Engineer: The target is a cellulase family glycosylhydrolase from the Klebsiella/Raoultella group, possibly one domain of it: MKLLLLPFFIFYSLSCFSQEFIKGVCVHPQFYSEPSSLYLAAIDKYGFDSIRTDYYWRDIEKKPGVYSKDNMVDVYIDHMLSKKGGSVVLVLGGVNPIYGNTPPVTQEQFDAYIRYVSWVATHFKGKKIIYEIWNEWNKEKNIKNPTGFNSSESYVALIKKSSSVIRKIDSSATIIAGSMNPNDSNDIKWTM

The starting design is a 63-residue minibinder: MKREYYFDISTLYEAPDGEFRPGEGRIKKTVEEAETIEAMYKISKLYPNAPIIFIDAREIKDR

Predicted structure:
Amino acid sequence: MKLLLLPFFIFYSLSCFSQEFIKGVCVHPQFYSEPSSLYLAAIDKYGFDSIRTDYYWRDIEKKPGVYSKDNMVDVYIDHMLSKKGGSVVLVLGGVNPIYGNTPPVTQEQFDAYIRYVSWVATHFKGKKIIYEIWNEWNKEKNIKNPTGFNSSESYVALIKKSSSVIRKIDSSATIIAGSMNPNDSNDIKWTM
Amino acid sequence: MKREYYFDISTLYEAPDGEFRPGEGRIKKTVEEAETIEAMYKISKLYPNAPIIFIDAREIKDR
Repeated sequence: MKLLLLPFFIFYSLSCFSQEFIKGVCVHPQFYSEPSSLYLAAIDKYGFDSIRTDYYWRDIEKKPGVYSKDNMVDVYIDHMLSKKGGSVVLVLGGVNPIYGNTPPVTQEQFDAYIRYVSWVATHFKGKKIIYEIWNEWNKEKNIKNPTGFNSSESYVALIKKSSSVIRKIDSSATIIAGSMNPNDSNDIKWTM
Repeated sequence: MKREYYFDISTLYEAPDGEFRPGEGRIKKTVEEAETIEAMYKISKLYPNAPIIFIDAREIKDR
């Protein structure tokens, strides 16, 4: 009955625009205790097409100017990208203690973050990655920093420069702004 | 057994100007015994019409 009139028109309209649903899960391989194969099998079993995960700055750049991939996260990324219709949202952020315990609020921290973003974009060049630039920036300002250095203007500058650098390295990359948290202090749940 | 989680739901929705924008929310739910991925699957059923959705789960353990 629902398929006859309104559902058919609605269903056809969705199909005509080629907008497939993307069902994704946020995964935290760095904190999982079970083998990656178990979690990846569950992702496949339950039909999730996408993952969203952090590629933590502090894990990629452990010494100034020295970068290495996150082997554990790369296992998940490679799996999702091998799937037909699979995709990955990769969150580029997190404080890096070697530059201080704040988001990029100095020119040195800003430049260092951009170098890290550049390295990651080069590492995944040509792969269908959706880059998310520093999640929940606005929430940290509201909670921690009365000085305003991590204000919306600083975030916009970070996004603009990150986007420019990523697109110059990989024109096929998609970039999205980090989510704004509409609720309470959920942003700190990412810590180890 | 039952486990209690915070679920963070991120969606893209079409705004009145035609652009897609992220929407986020958090719900707290107790879920029948399930691994974290299965728990997120059960929650995903609450949002069958979201064109793009990401679910994160954080188990609430005794303090």

How does it sit?

Analyst: Binder strand 3 pairs with the backbone of target I22, G24 and C26, while binder helix 1 covers target V25, A42, I43, Y46 and F48. Structures and outcomes alike are predictions, with binding judged by a modeled interface score rather than measured.

Engineer: What about M to I at position 40 and S to A at 44, in helix 1?

Analyst: The design is far inferior by the score, with no reliable pose. Binder M40 originally rests on target V25, and binder S44 grazes target K23 and F48. Branched isoleucine may fit less well than flexible methionine.

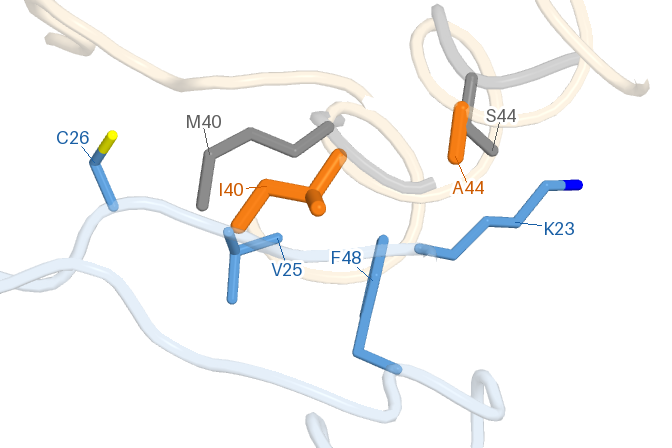
Substitutions at 40 and 44 on the earlier pose, with old side chains gray, new ones orange and target K23, V25 and F48 blue. In every panel, a dashed line is a polar contact in that particular model; the discussion ignores those that don't recur across predictions.

Engineer: A to K at loop position 50, with D to N at 56?

Analyst: Inferior, and its placement is uncertain. Binder D56 starts out hydrogen-bonded to target H28, which may prefer a carboxylate. Alternatively, lysine may crowd target F21, which alanine only brushes.

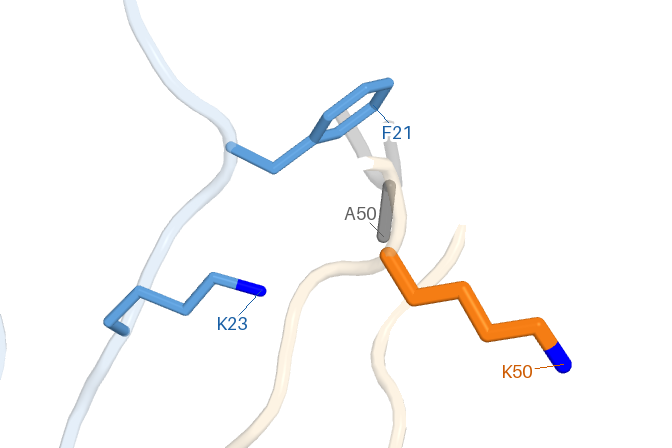
A to K at position 50, with target F21 and K23.

Engineer: D to A at position 8 and E to K at 24?

Analyst: By the score, far inferior. Binder D8 has no lasting contact, but binder E24 hydrogen-bonds to target S179. Lysine cannot accept such a bond, though no dependable pose confirms that explanation.

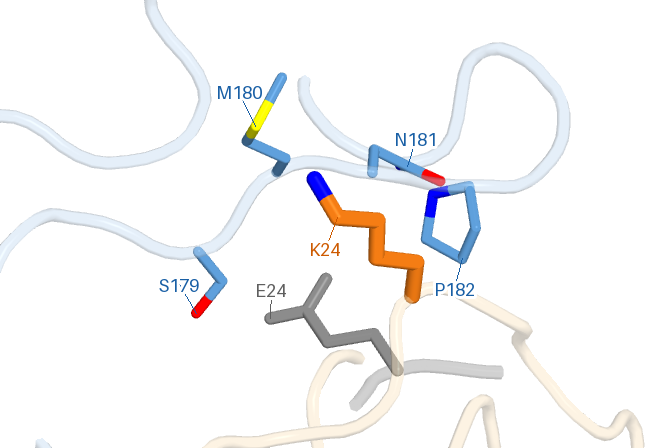
E to K at position 24 on the earlier pose, near target S179.

Engineer: R to E at position 26 and P to L at 51?

Analyst: This pair is far inferior and does not dock convincingly. In the start, binder P51 leans on target F21 and pairs with target I22, while binder R26 skims target N183. Either substitution could be responsible.

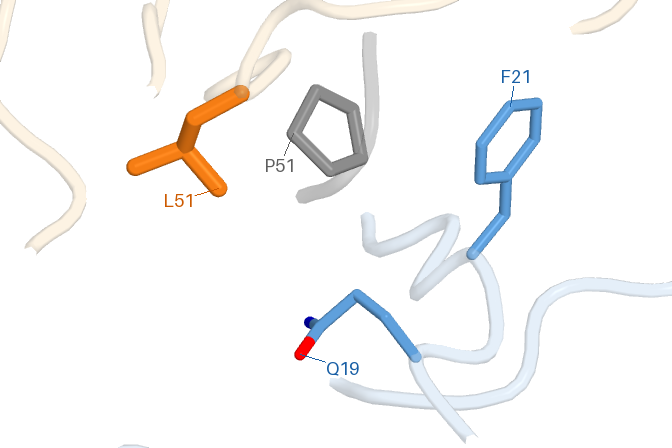
P to L at position 51 on the earlier pose, near target Q19 and F21.

Engineer: And P to L at position 51 with R to E at 58?

Analyst: Again far inferior, with no trustworthy pose. Binder R58 has no regular target partner, so suspicion falls on the shared leucine, although both designs also reverse a charge.

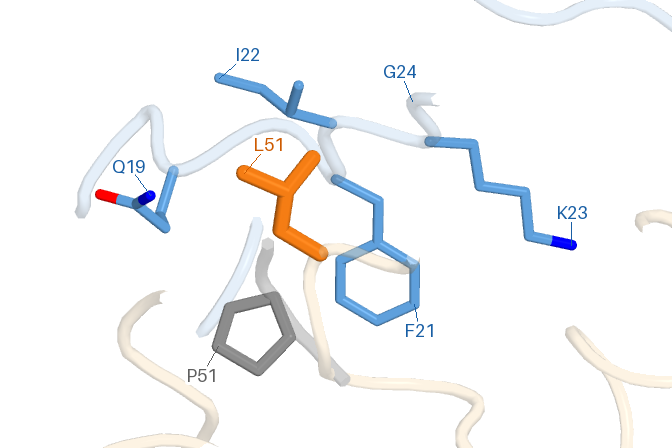
P to L at position 51 on the earlier pose, near target F21 and I22.

Engineer: E to Y at position 24 and D to L at 56?

Analyst: The score rates it inferior. Tyrosine trades the bond to target S179 for packing against P182, and leucine keeps target C26 but loses H28. The binder shifts and its E33 bonds to target S33 and Y39, apparently without compensating.

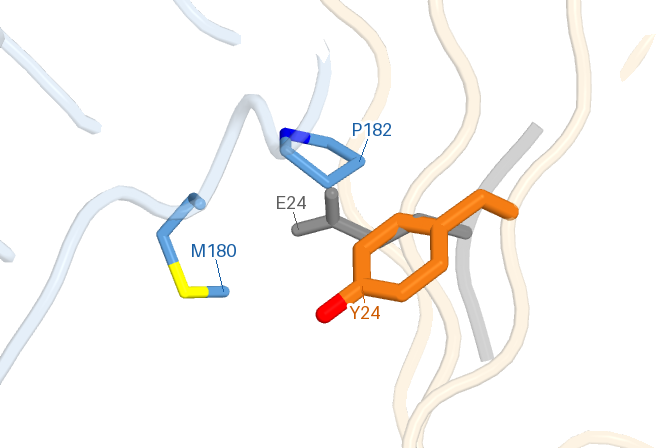
E to Y at position 24 near target M180 and P182, with the old binder overlaid on the new pose.

Engineer: L to S at position 12 and I to L at 53?

Analyst: Superior by the score, so both carry forward into the running best. The pose shifts, and binder L53 keeps the backbone bonds to target I22 and G24 but no longer packs against K23. Position 12, in strand 1, has no sustained contact either way. The contacts do not explain the gain.

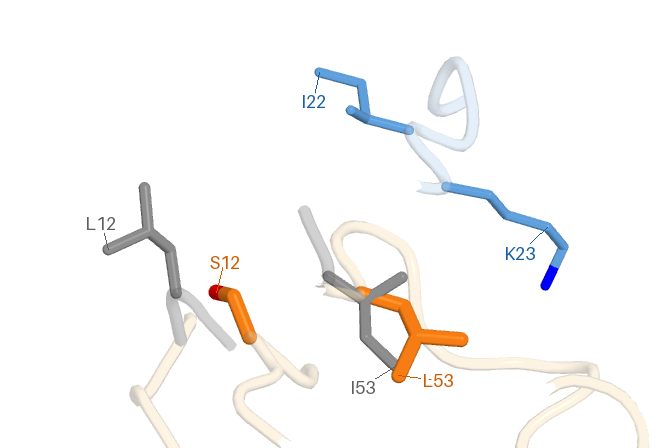
Substitutions at 12 and 53, with target I22 and K23.

Engineer: P to S at position 22 and I to T at 37?

Analyst: About level, so neither is kept. Binder I37 nestles among target Y39, A42, I43 and F48. Threonine, similarly branched, touches target A42, Y46 and F48 in a shifted pose, which may suffice. Binder position 22 stays unengaged.

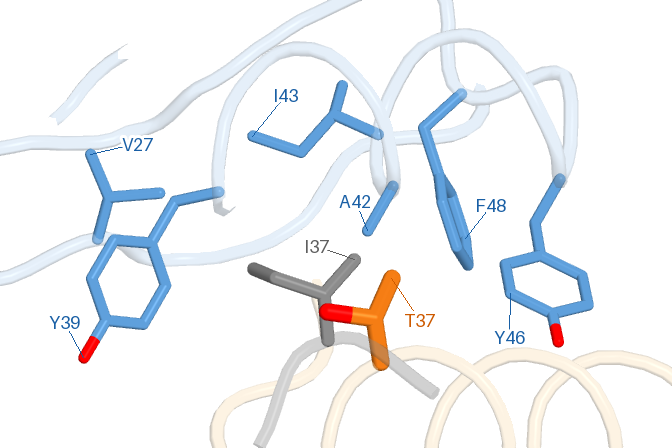
I to T at position 37, with target A42, Y46 and F48.

Engineer: E to F at position 38 and N to A at 49?

Analyst: Far inferior to the running best, with placement unresolved. Binder E38 lies against target Y46, and binder N49 brushes target F21. Losing two polar side chains might disturb the helix or loop.

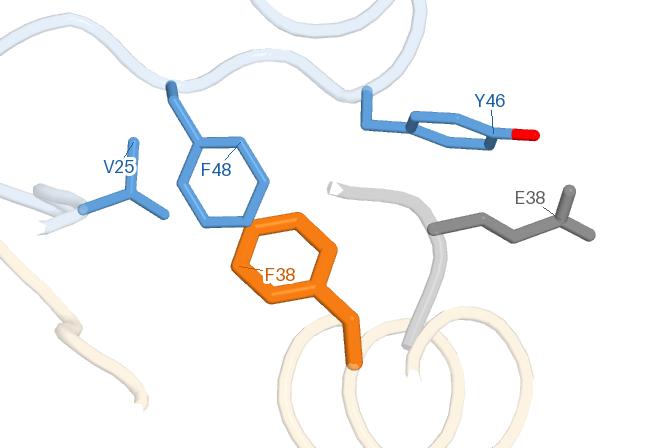
E to F at position 38 on the earlier pose, near target Y46 and F48.

Engineer: I to V at position 37 and L to F at 53?

Analyst: That design is far inferior and lacks a reliable pose. Valine offers less bulk to the hydrophobic patch around target I43, while phenylalanine might upset strand pairing with target I22 and G24.

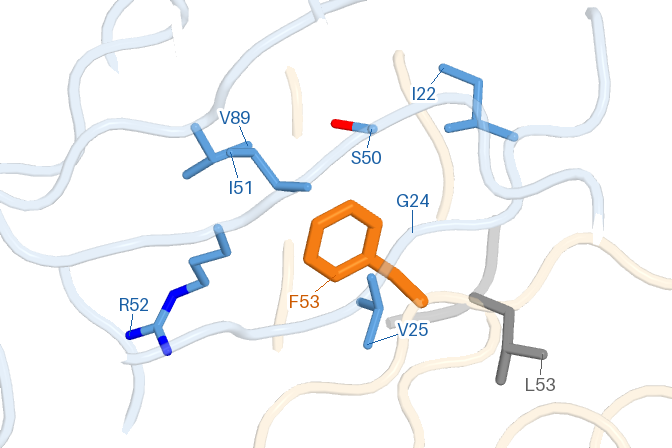
L to F at position 53, with target I22, G24 and V89.

Engineer: S to Q at position 10, with L to F at 53?

Analyst: Also far inferior. Binder Q10 bonds to target R52, but the pose shifts and binder F53 takes the surface its neighbor F54 occupied. Despite other new contacts, binder M40 loses target V25 and binder P51 loses its bond to target I22. The extra ring may pull the strand out of alignment.

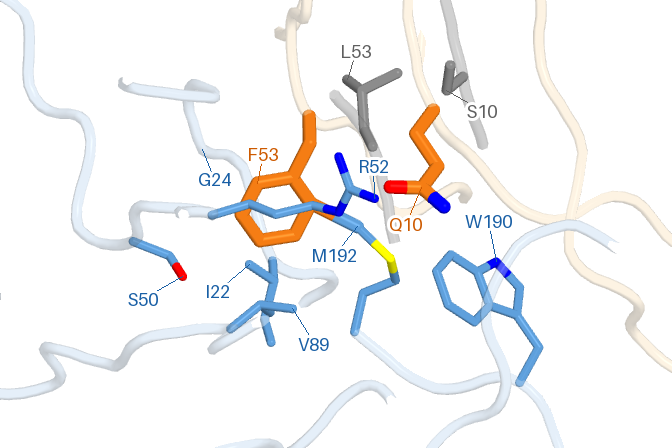
Substitutions at 10 and 53 near target I22 and R52, with the old binder overlaid on the new pose.

Engineer: P to E at position 22 and I to D at 37?

Analyst: It ranks far inferior. Binder position 22 remains unengaged, while aspartate touches only target A42 and Y46, and binder Y41 loses target F48 as the pose moves. This greasy patch seems to tolerate threonine but not a charge.

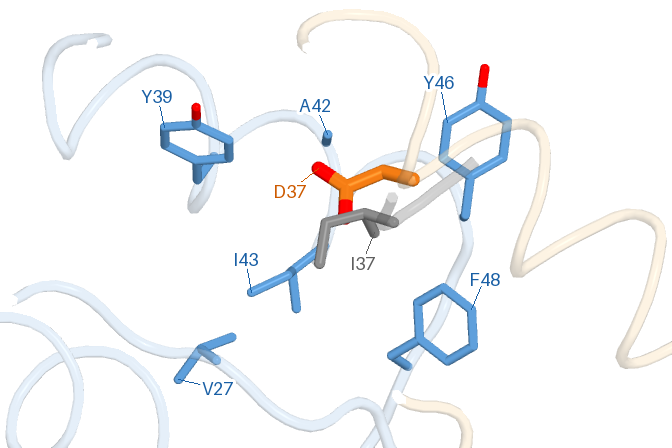
I to D at position 37, with target A42, Y46 and F48.

Engineer: M to Y at position 40 and F to Y at 54?

Analyst: Inferior by the score. The tyrosines hydrogen-bond to the target's C26 backbone and S50, respectively. But in the shifted pose, binder Y54 loses target V25 and I51, and binder D56 stops packing against target H28. New bonds may not repay lost packing.

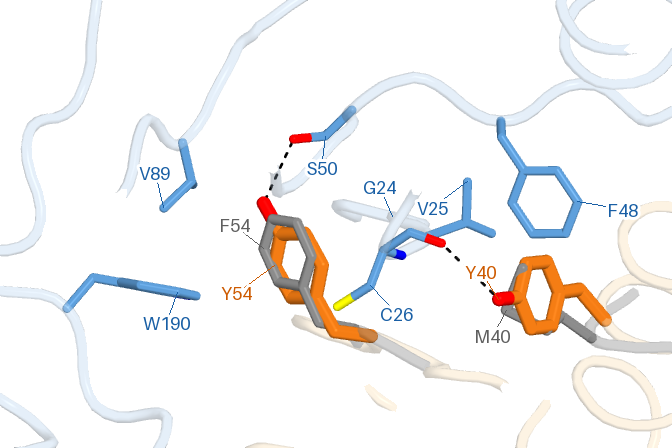
Substitutions at 40 and 54, with target V25, C26 and S50.

Engineer: P to Q at position 22 and D to T at 56?

Analyst: The result is far inferior, with no credible pose. Binder P22 has no firm contact to lose, whereas binder D56 holds target C26 and H28. Designs replacing that aspartate consistently suffer, suggesting it matters, though none changes it alone.

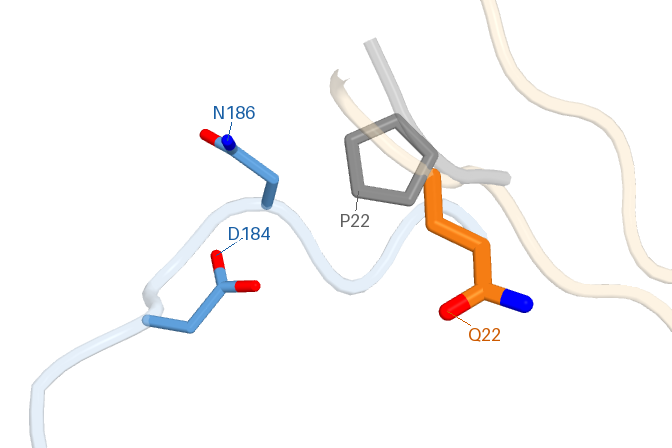
P to Q at position 22 on the earlier pose, near target D184 and N186.

Engineer: E to G at position 24 and I to W at 37?

Analyst: Far inferior, and the docking is uncertain. In the running best, binder E24 only grazes target S179 and W190. Glycine could loosen strand 2, and tryptophan may overfill isoleucine's niche.

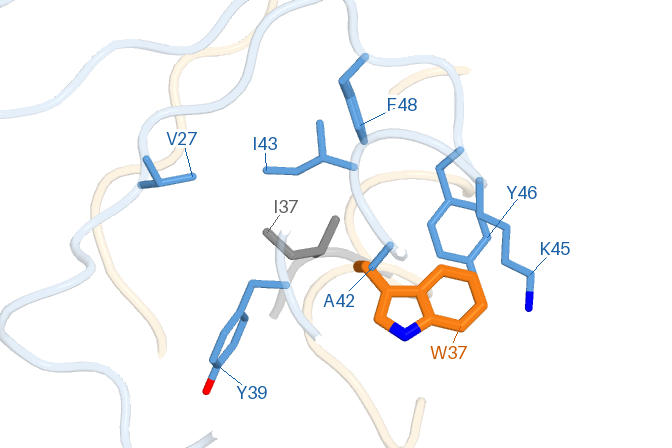
I to W at position 37 on the earlier pose, near target Y39, I43 and F48.

Engineer: F to S at position 20 and A to Y at 50?

Analyst: The score marks it far inferior. Binder F20 has no persistent contact, and binder A50 merely skims target F21. Without a dependable new pose, contacts leave this unexplained.

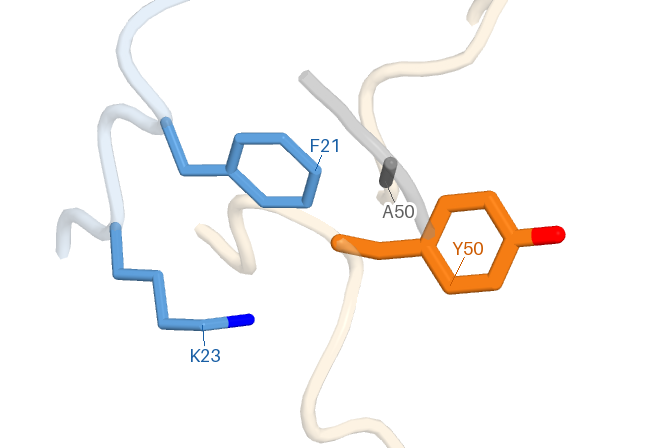
A to Y at position 50 on the earlier pose, near target F21 and K23.

Engineer: Y to H at position 41 and P to V at 51?

Analyst: This one is far inferior, with no settled placement. Binder Y41 spans target Y46 and F48, which smaller histidine may cover poorly. Valine could also disturb the strand's pairing with target I22.

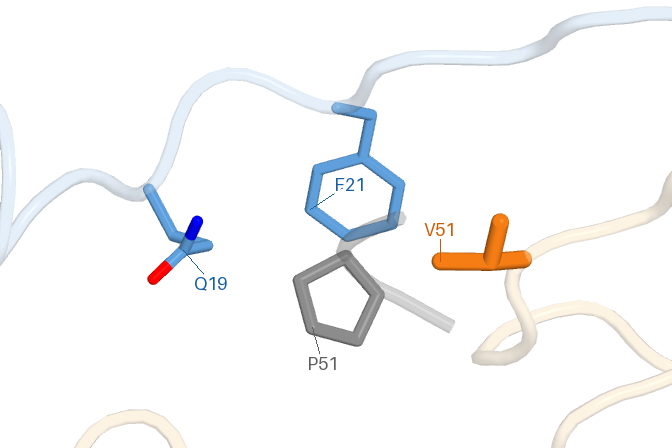
P to V at position 51 on the earlier pose, near target Q19 and F21.

Engineer: E to K at position 33 and P to N at 51?

Analyst: Far superior by the score, making it the running best. The pose shifts, and binder K33 in helix 1 reaches target E34, where glutamate had no stable contact, suggesting charge attraction. Binder N51 keeps the backbone bond to target I22. Neither substitution can be credited alone.

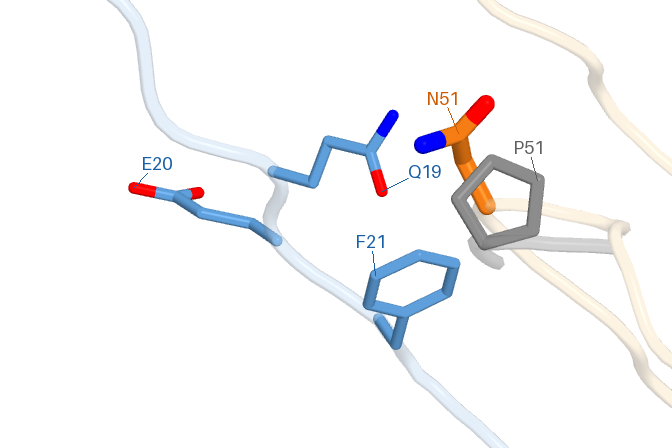
P to N at position 51, with target Q19, E20 and F21.

Engineer: Which design is best overall?

Analyst: That one, far superior to the start by the score, with a confidently predicted interface: MKREYYFDISTSYEAPDGEFRPGEGRIKKTVEKAETIEAMYKISKLYPNANILFIDAREIKDR

It carries L to S at position 12, E to K at 33, P to N at 51 and I to L at 53.

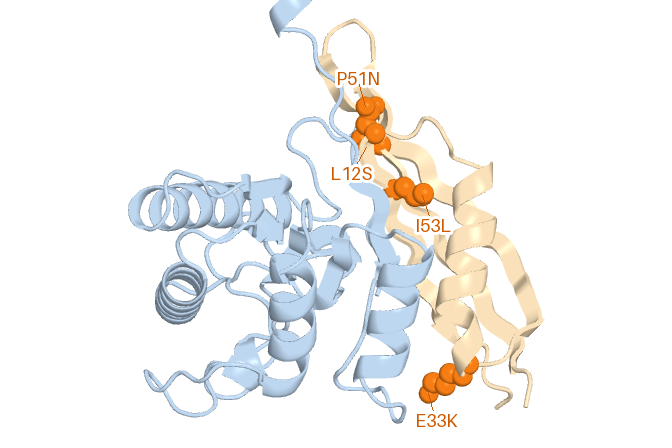
The final complex, with the target pale blue, the binder pale orange and substituted side chains as orange spheres.

Engineer: What does this target want from a binder?

Analyst: The predictions favor a strand whose positions 51, 53 and 55 pair with target I22, G24 and C26. Along it, they favor phenylalanine at 54 against target V25, I51 and V89, and aspartate at 56 for target H28. On the helix, they favor a medium-sized, uncharged residue at 37, methionine at 40 and tyrosine at 41 over the target's hydrophobic patch. Lysine at 33, facing target E34, is favored together with asparagine at 51, as is leucine at 53 with serine at 12.

Substitutions come in pairs, so individual preferences are inferred, but the predictions argue against aspartate or tryptophan at binder position 37, leucine or valine at 51, phenylalanine at 53, and replacing the aspartate at 56.